Editing a nanobody against a Zymobacter membrane protein

The target is a predicted membrane protein from Zymobacter, possibly just one domain of it.

Target sequence: MTGALVEFTHHDHQDSVYTTRIGLIFRKTLTITAEGLQWKNRFIHFNDIAAIGWGGLYPIYSFIPTGTIYCILLQDDRDRFPTQIVTRRKSVYKKIVEQLWEHACSRLMISLLVGLQHGKRYRFSSAVIDDRGLYISRPRLLRPSEMFYFTWDRVDLWSNNGQLFIGQRNGLFHQLPYASCDNIHLLEAMVSSAIEHGYDQLSQLLK

Starting nanobody: EVQLVESGGGVVQPGGSLRLSCVASRIIRSGIFMAWYRQTPGNQRDWLATISRSGNAVYADSVKGRFTVSRDNAKNTVYLQMNSLRPEDTALYYCRDLFTNYWGQGTLVTVSS

Co-folded model of the target and the binder:
């Protein structure tokens, strides 16, 4: 639980505070601190976030593209519904994503990798993984369902239309939406990095 | 491209302490997991500790309680505080960005009686 003995001292300036306003007509203030995000009437501590998602949406109305809407979803364990932040400003979106990687995503990913190292299995939307591979279930109209398992050296990743595809390009795969509270970005980061390094266990990213 | 530069190595007596630093000299913000390793001549590199960007750390059993990893993200710097040093801690110490797989060039620590 505890063990940190190091105290940090800031020079010349306070902790970084990022403030901007989001919205077209009724602009709302977003404030990001080292501890969390203030959005509307909620303060969300980075350490309380359990699930994250973000992505772009490309709404088309009557054959006319309307531009990209950027969405960020944050789920606290205690809240029934995720907090949603929506903006058309790419710079604001990128800043939020950067802060989530700095303060929340890396913490969540270390917890996942440690759990995998100790034999736990995790679910990311429809995808179930363990340290060495990916489970893919093929549902049938009637029983039985088929379960397949692929070690990481037999798994491909690719993306299309705001979704991560994971599995076999000419076979079974999952389609996983980035803009959901299912930690799909964390899954992508772990698996793509492990494959790039030639690791056969995701927990090797810890070492 | 990320360049990593270790510093703070030197000669110390058994039971002494040293603090190593690893500075990223590029702007790239890829330091999600940073790790410390050490290597003795003729041997493979040994993993010591890993720290996430948010400051969560895991340690090898051989250094738990003696070594502490920390970081200052504003300075793009990761630290290794080494206490209760022993002659067997004599090694070349490296930092590594685990996701980009970039290594530093190392800093030498000698613990001699």
């Amino acid at each position: 639980m505890t063990g940190a003995l190091v105290e940090f001292t800031h020079h010349d300036h306070q902790d970084s505070v990022y403030t901007t306003r989001i919205g077209l007509i009724f602009r709302k203030t977003l404030t990001i601190t080292a501890e969390g995000l203030q959005w509307k009437n909620r303060f969300i501590h980075f350490n309380d976030i359990a699930a994250i998602g973000w992505g772009g949406l490309y709404p088309i109305y009557s054959f006319i593209p309307t531009g990209t809407i950027y969405c960020i979803l944050l789920q606290d364990d205690r809240d029934r519904f995720p907090t949603q932040i929506v903006t058309r400003r790419k710079s604001v979106y990128k800043k939020i994503v950067e802060q989530l990687w700095e303060h929340a995503c890396s913490r969540l990913m270390i917890s996942l990798l440690v759990g995998l190292q100790h034999g736990k299995r995790y679910r990311f939307s429809s995808a179930v993984i363990d340290d060495r591979g990916l489970y893919i279930s093929r549902p049938r109209l009637l029983r039985p369902s088929e379960m397949f398992y692929f070690t990481w050296d037999r798994v491909d990743l690719w993306s299309n239309n705001g979704q991560l595809f994971i599995g076999q390009r000419n076979g079974l795969f999952h389609q996983l939406p980035y803009a959901s509270c299912d930690n799909i970005h964390l899954l992508e980061a772990m698996v793509s990095s492990a494959i790039e390094h030639g690791y056969d266990q995701l927990s090797q990213l810890l070492k | 491209e990320v360049q990593l530069v270790e510093s703070g190595g030197g000669v110390v007596q058994p039971g002494g302490s040293l603090r190593l630093s690893c500075v990223a000299s590029r702007i790239i913000r890829s330091g999600i997991f940073m790790a410390w390793y050490r290597q003795t001549p003729g041997n493979q590199r040994d993993w010591l500790a890993t720290i996430s960007r948010s400051g969560n750390a895991v340690y090898a059993d051989s250094v738990k309680g003696r070594f502490t990893v920390s970081r200052d993200n504003a300075k793009n710097t990761v630290y290794l505080q080494m206490n209760s040093l022993r002659p067997e801690d004599t090694a070349l110490y490296y930092c590594r960005d685990l996701f980009t797989n970039y290594w530093g060039q190392g800093t030498l620590v000698t613990v001699s009686s």

The site is mostly helical, running from the target's Trp101 to Val114 and from Ala189 to the end of the chain, with a loop near the N-terminus alongside. Numbering is sequential along each chain and follows no antibody scheme. Every structure and binding change here is computed, not measured. Each variant makes one edit to the binder and is compared with the running best, initially the starting nanobody.

Q: The binder's Thr50, in CDR2, packs against the target's Leu206 and hydrogen-bonds to its backbone. Does Thr50Trp give the target a stronger partner?

A: No, a far weaker one is predicted, with no reliable pose. Tryptophan probably overfills the space and cannot reproduce the hydroxyl's bond.

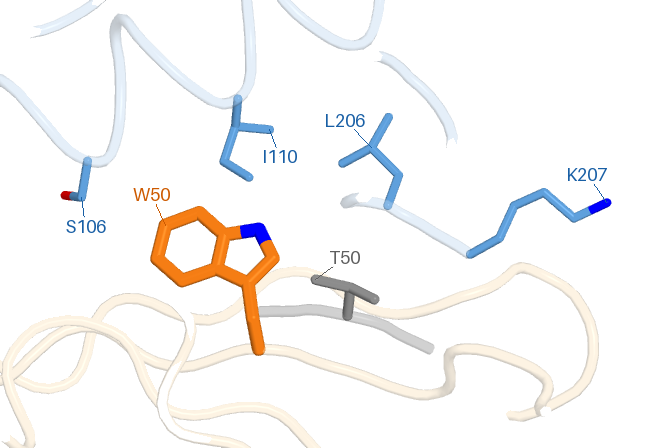
Thr50Trp near the target's Ile110, Leu206 and Lys207, with the old side chain gray, the new one orange and target residues blue. Throughout, dashed lines are the polar contacts of just the one model drawn; only those that persist from model to model count as bonds in the text.

Q: Ile32, in CDR1, rests against the target's Trp101. Would Ile32Pro disrupt binding?

A: Yes, predicted binding is weaker, and the placement becomes uncertain. Proline may offer the tryptophan less surface, or bend the loop unfavorably.

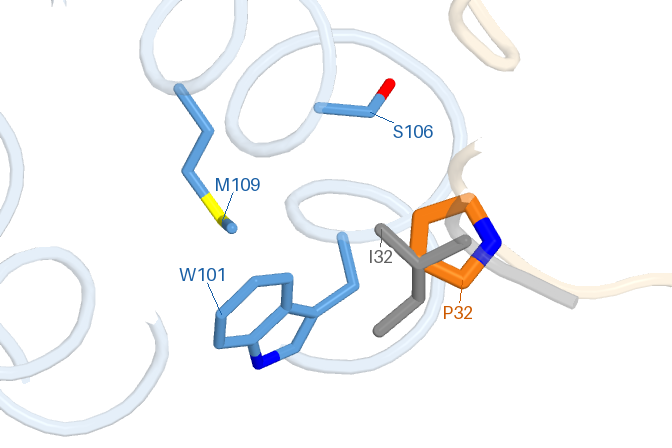
Ile32Pro with the target's Trp101, Ser106 and Met109.

Q: Phe33, also in CDR1, lies on the target's Met109, Ile110 and Leu113. True or false: Phe33Arg would cost the binder some binding.

A: True, the predicted loss is large, and no dependable pose emerges. This patch is nonpolar, so arginine would likely bury a charge with nothing to balance it.

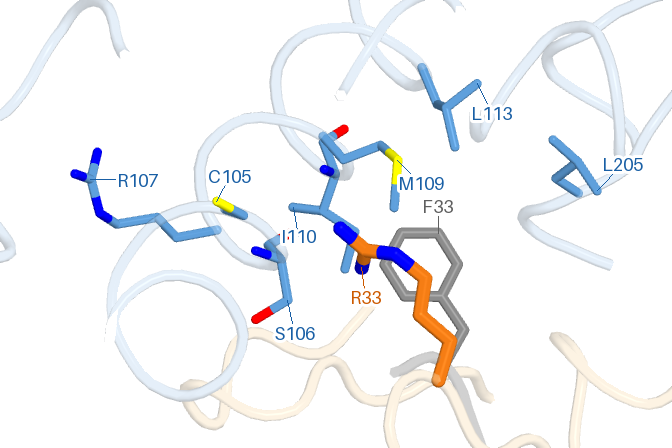
Phe33Arg overlaid on the earlier design's pose, near the target's Met109, Ile110 and Leu113.

Q: Thr100, in CDR3, has no consistent contact with the target. Does the Thr100Asp variant bind less well than the running best?

A: No, it is predicted to bind better, and becomes the running best. Aspartate makes no lasting contact either, but the backbone of neighboring Phe99 gains a hydrogen bond to the target's His197. The benefit may be indirect, through the shape of the loop.

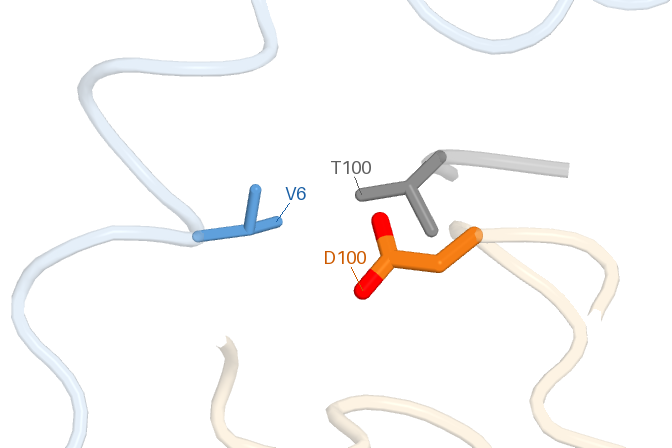
Thr100Asp with the target's Val6.

Q: Arg53, in CDR2, packs against the target's Glu102 and forms a salt bridge with it. What does Arg53Tyr do to target engagement?

A: Engagement is probably much weaker, and the binder has no convincing placement. Tyrosine is neutral, so losing the charge pair is the likely cause.

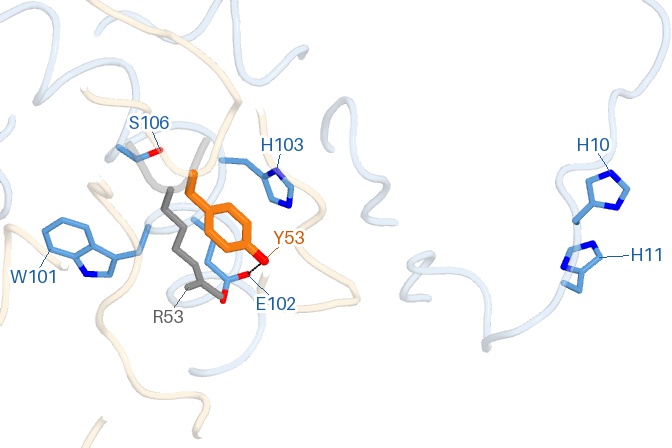
Arg53Tyr among the target's His10, Trp101, Glu102 and His103.

Q: Ser54, in CDR2, touches the target's His103. Its hydroxyl hydrogen-bonds to the target's Ser106 and Arg107 backbone, while its own backbone also bonds to Ser106. Could you check whether Ser54Lys makes a stronger partner?

A: The prediction is a far weaker partner, with an unresolved pose. This position sits tight against the helix, where lysine is probably too long and brings positive charge close to Arg107.

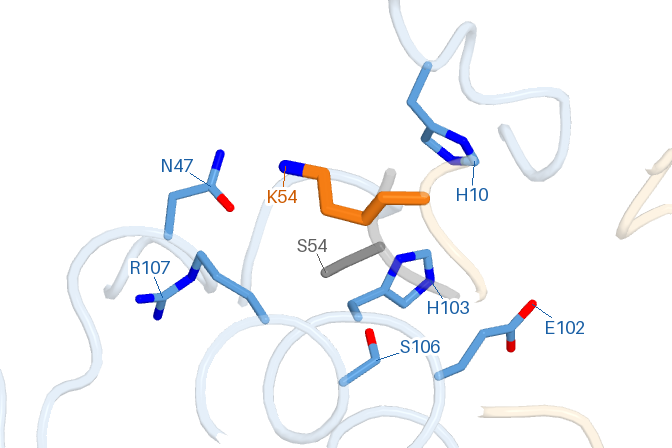
Ser54Lys beside the target's His103, Ser106 and Arg107.

Q: Arg29, in CDR1, leans on the target's Val6. Would Arg29Glu disrupt binding?

A: Yes, modelled binding is badly disrupted, leaving no trustworthy pose. A contact with valine hardly explains so large an effect. The new negative charge might be repelled by the target's nearby Glu7, but that is a guess.

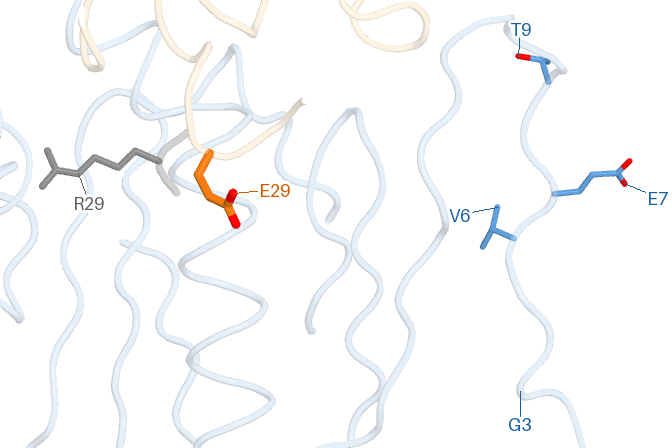
Arg29Glu near the target's Val6, Glu7 and Thr9.

Q: Ser54 still touches the target's His103 and hydrogen-bonds to Ser106 and the Arg107 backbone. True or false: Ser54Ala would cost some binding.

A: False; it gains predicted binding and is carried forward with Asp100. Alanine gives up the hydroxyl's bonds but keeps the His103 contact and the backbone bond to Ser106. Elsewhere, the binder's Phe33, Arg53 and Val58 pick up the target's Leu206, Phe8 and Ile110, respectively, while its Asn73 stops packing against Glu102. Taken with the lysine result, this suggests that small size matters more here than a hydroxyl.

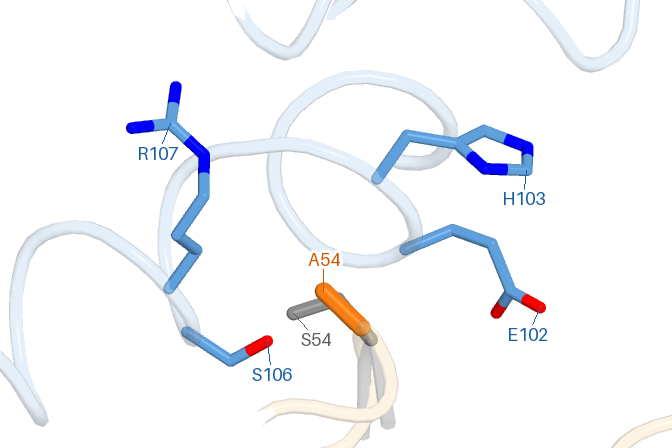
Ser54Ala with the target's Glu102, His103, Ser106 and Arg107.

Q: Phe99, in CDR3, nestles among the target's Met109, Ala189, Ser193 and Leu205, and its backbone bonds to His197. Does the Phe99Ser variant bind less well?

A: Yes, far less well by prediction, and its pose is unreliable. The ring appears to fill a largely nonpolar pocket that small, polar serine would leave empty.

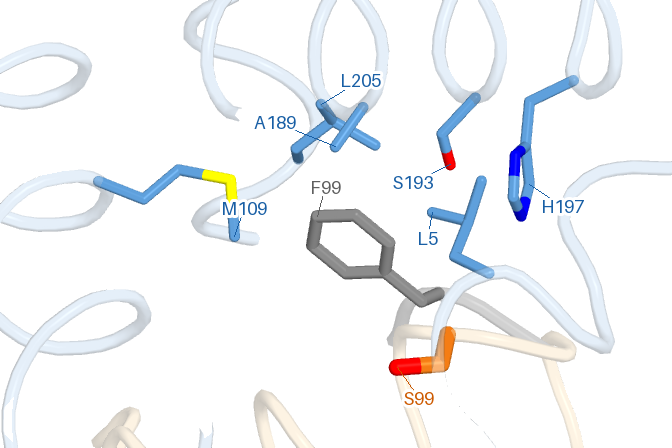
Phe99Ser overlaid on the earlier design's pose, near the target's Met109, Ala189, Ser193 and Leu205.

Q: Leu98, in CDR3, contacts the target's Leu206 and Lys207, with a backbone hydrogen bond to His197. Predict the consequence of Leu98Glu for engagement.

A: Much weaker engagement is expected, with no settled pose. A nearby lysine might seem to invite an acid, but placing a charge against the target's leucines probably costs more than any pairing returns.

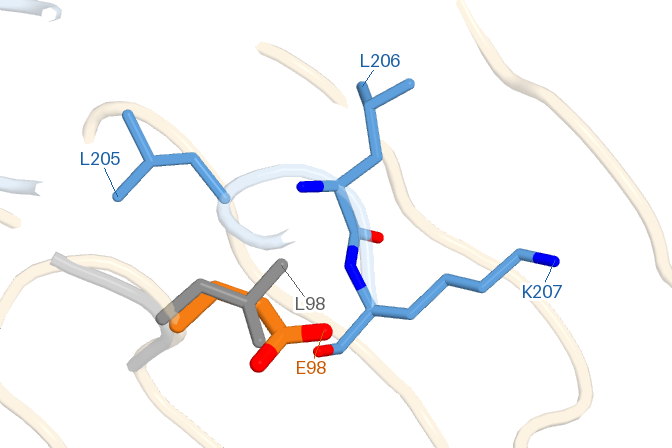
Leu98Glu overlaid on the earlier design's pose, beside the target's Leu205, Leu206 and Lys207.

Q: Starting from the same Leu98, against the target's Leu206 and Lys207 and bonded to His197, does Leu98Pro give a stronger partner?

A: Yes, a stronger one is predicted, and it joins Ala54 and Asp100 in the running best. Proline packs against the target's Leu205 and Lys207, and its backbone bonds to Tyr199 instead. The binder's Arg96 also gains packing and a hydrogen bond to the Lys207 backbone. Unlike glutamate, proline stays nonpolar, and its ring may hold the loop in a useful shape.

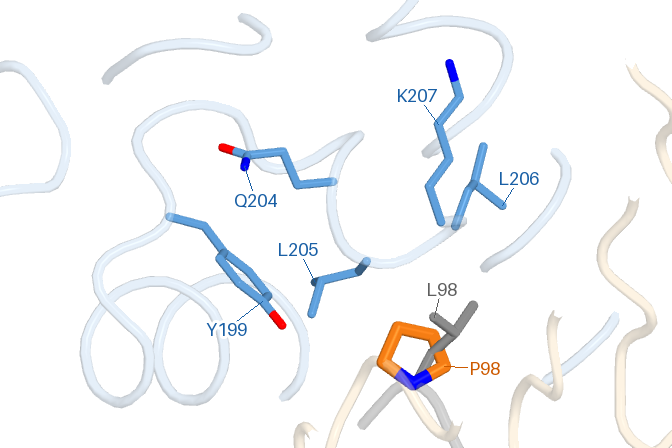
Leu98Pro with the target's Tyr199, Leu205, Leu206 and Lys207.

Q: Thr50 still sits against the target's Leu206 and bonds to its backbone. Would Thr50Leu disrupt binding?

A: Yes, severely in the prediction, and no clear pose remains. Leucine and tryptophan are both larger than threonine and both lack its hydroxyl, so crowding, the missing bond or both could be responsible.

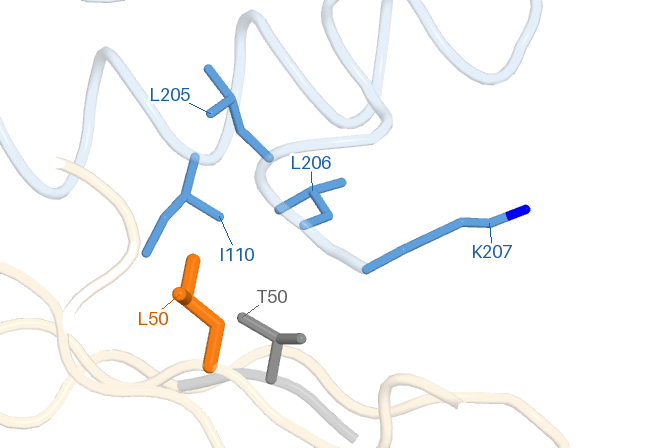
Thr50Leu near the target's Ile110, Leu205, Leu206 and Lys207.

Q: Asn56, in CDR2, lies against the target's Arg107 and Ile110. True or false: Asn56Met would cost some binding.

A: True, much of the predicted binding is lost. Methionine keeps the Ile110 contact but loses Arg107. A short polar amide may suit the arginine's surroundings better, though the contacts do not fully explain the size of the drop.

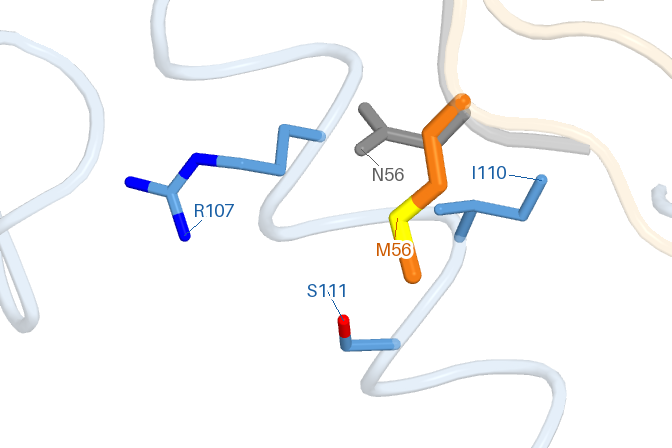
Asn56Met with the target's Arg107, Ile110 and Ser111.

Q: Ser30, in CDR1, only grazes the target's Leu5 and Val6. Does the Ser30Asn variant bind less well?

A: No, it is predicted to bind about as well, so the running best keeps serine. The pose shifts and asparagine finds no regular contact, suggesting that this edge position contributes little with either residue.

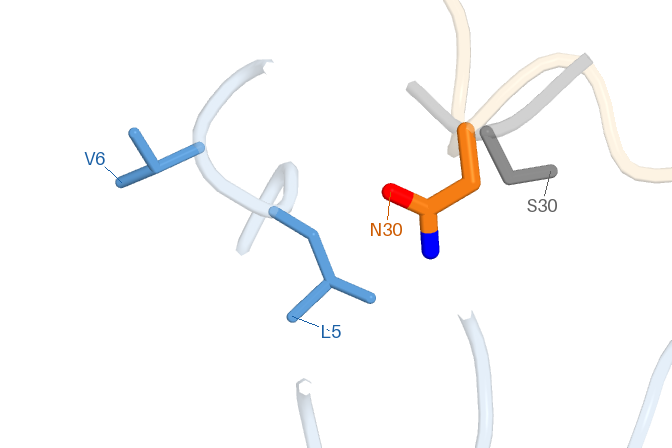
Ser30Asn beside the target's Leu5 and Val6.

Q: Phe33 now touches the target's Met109, Ile110, Leu113, Leu205 and Leu206. What does Phe33Leu do to engagement?

A: Engagement is probably much stronger, and this variant becomes the running best. Of those partners, leucine keeps only Ile110. The binder's Trp47 gains a hydrogen bond to the target's Leu206 backbone, its Val58 packs against Leu206, and its Asn101 bonds to Tyr199. Meanwhile, its Tyr37 and Arg96 lose their bonds to the target's Lys207 backbone, and its Asn56 leaves Ile110. Leucine preserves the nonpolar character that arginine lacks, and its smaller size may let the surrounding interface seat better.

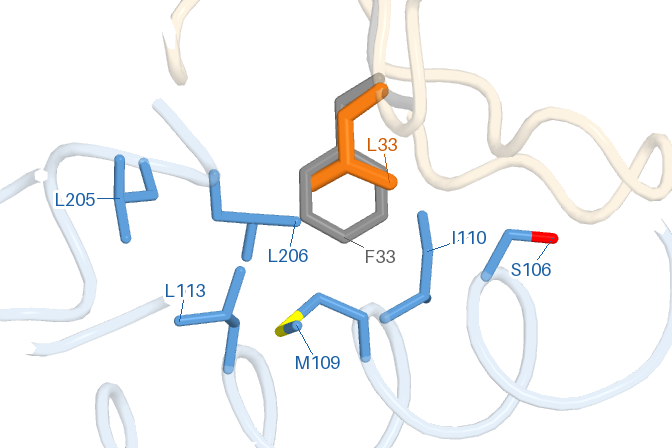
Phe33Leu among the target's Met109, Ile110, Leu113, Leu205 and Leu206.

The best design overall is Phe33Leu + Ser54Ala + Leu98Pro + Thr100Asp. It is predicted to bind far better than the starting nanobody, with a confidently modelled interface.

Final nanobody: EVQLVESGGGVVQPGGSLRLSCVASRIIRSGILMAWYRQTPGNQRDWLATISRAGNAVYADSVKGRFTVSRDNAKNTVYLQMNSLRPEDTALYYCRDPFDNYWGQGTLVTVSS

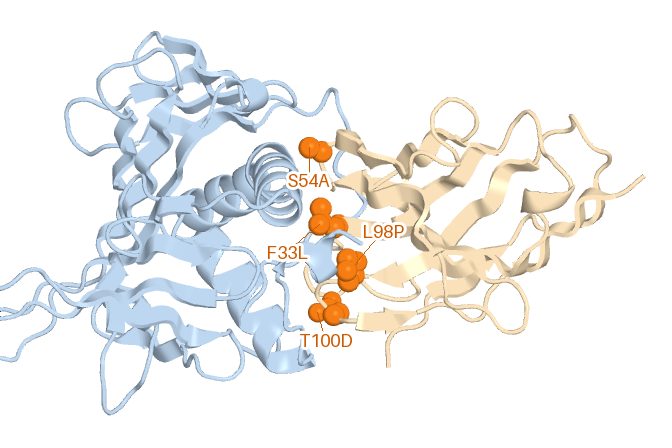
The final complex, with the target pale blue, the binder pale orange and the side chains that differ from the start as orange spheres.

Against this target, the predictions favor nonpolar side chains of the right size. The binder's Phe99 fills the pocket at the target's Met109, Ala189 and Leu205, while position 33 does best with leucine against Ile110. Proline suits position 98, beside the target's Leu205, and isoleucine suits position 32, against Trp101. Position 54 needs something small, preferably alanine, next to the target's His103 and Ser106.

Among the binder's polar residues, the predictions favor keeping Arg53 for its salt bridge to the target's Glu102, Thr50 for its fit and backbone bond at Leu206, and Asn56 beside Arg107. The binder's Arg29 and Asp100 are also preferred, for less clear reasons, while its position 30 accepts serine or asparagine.

They argue against bulk at binder positions 50 and 54, arginine at 33, glutamate at 29 or 98, proline at 32, methionine at 56, and giving up either the positive charge at 53 or the large nonpolar side chain at 99.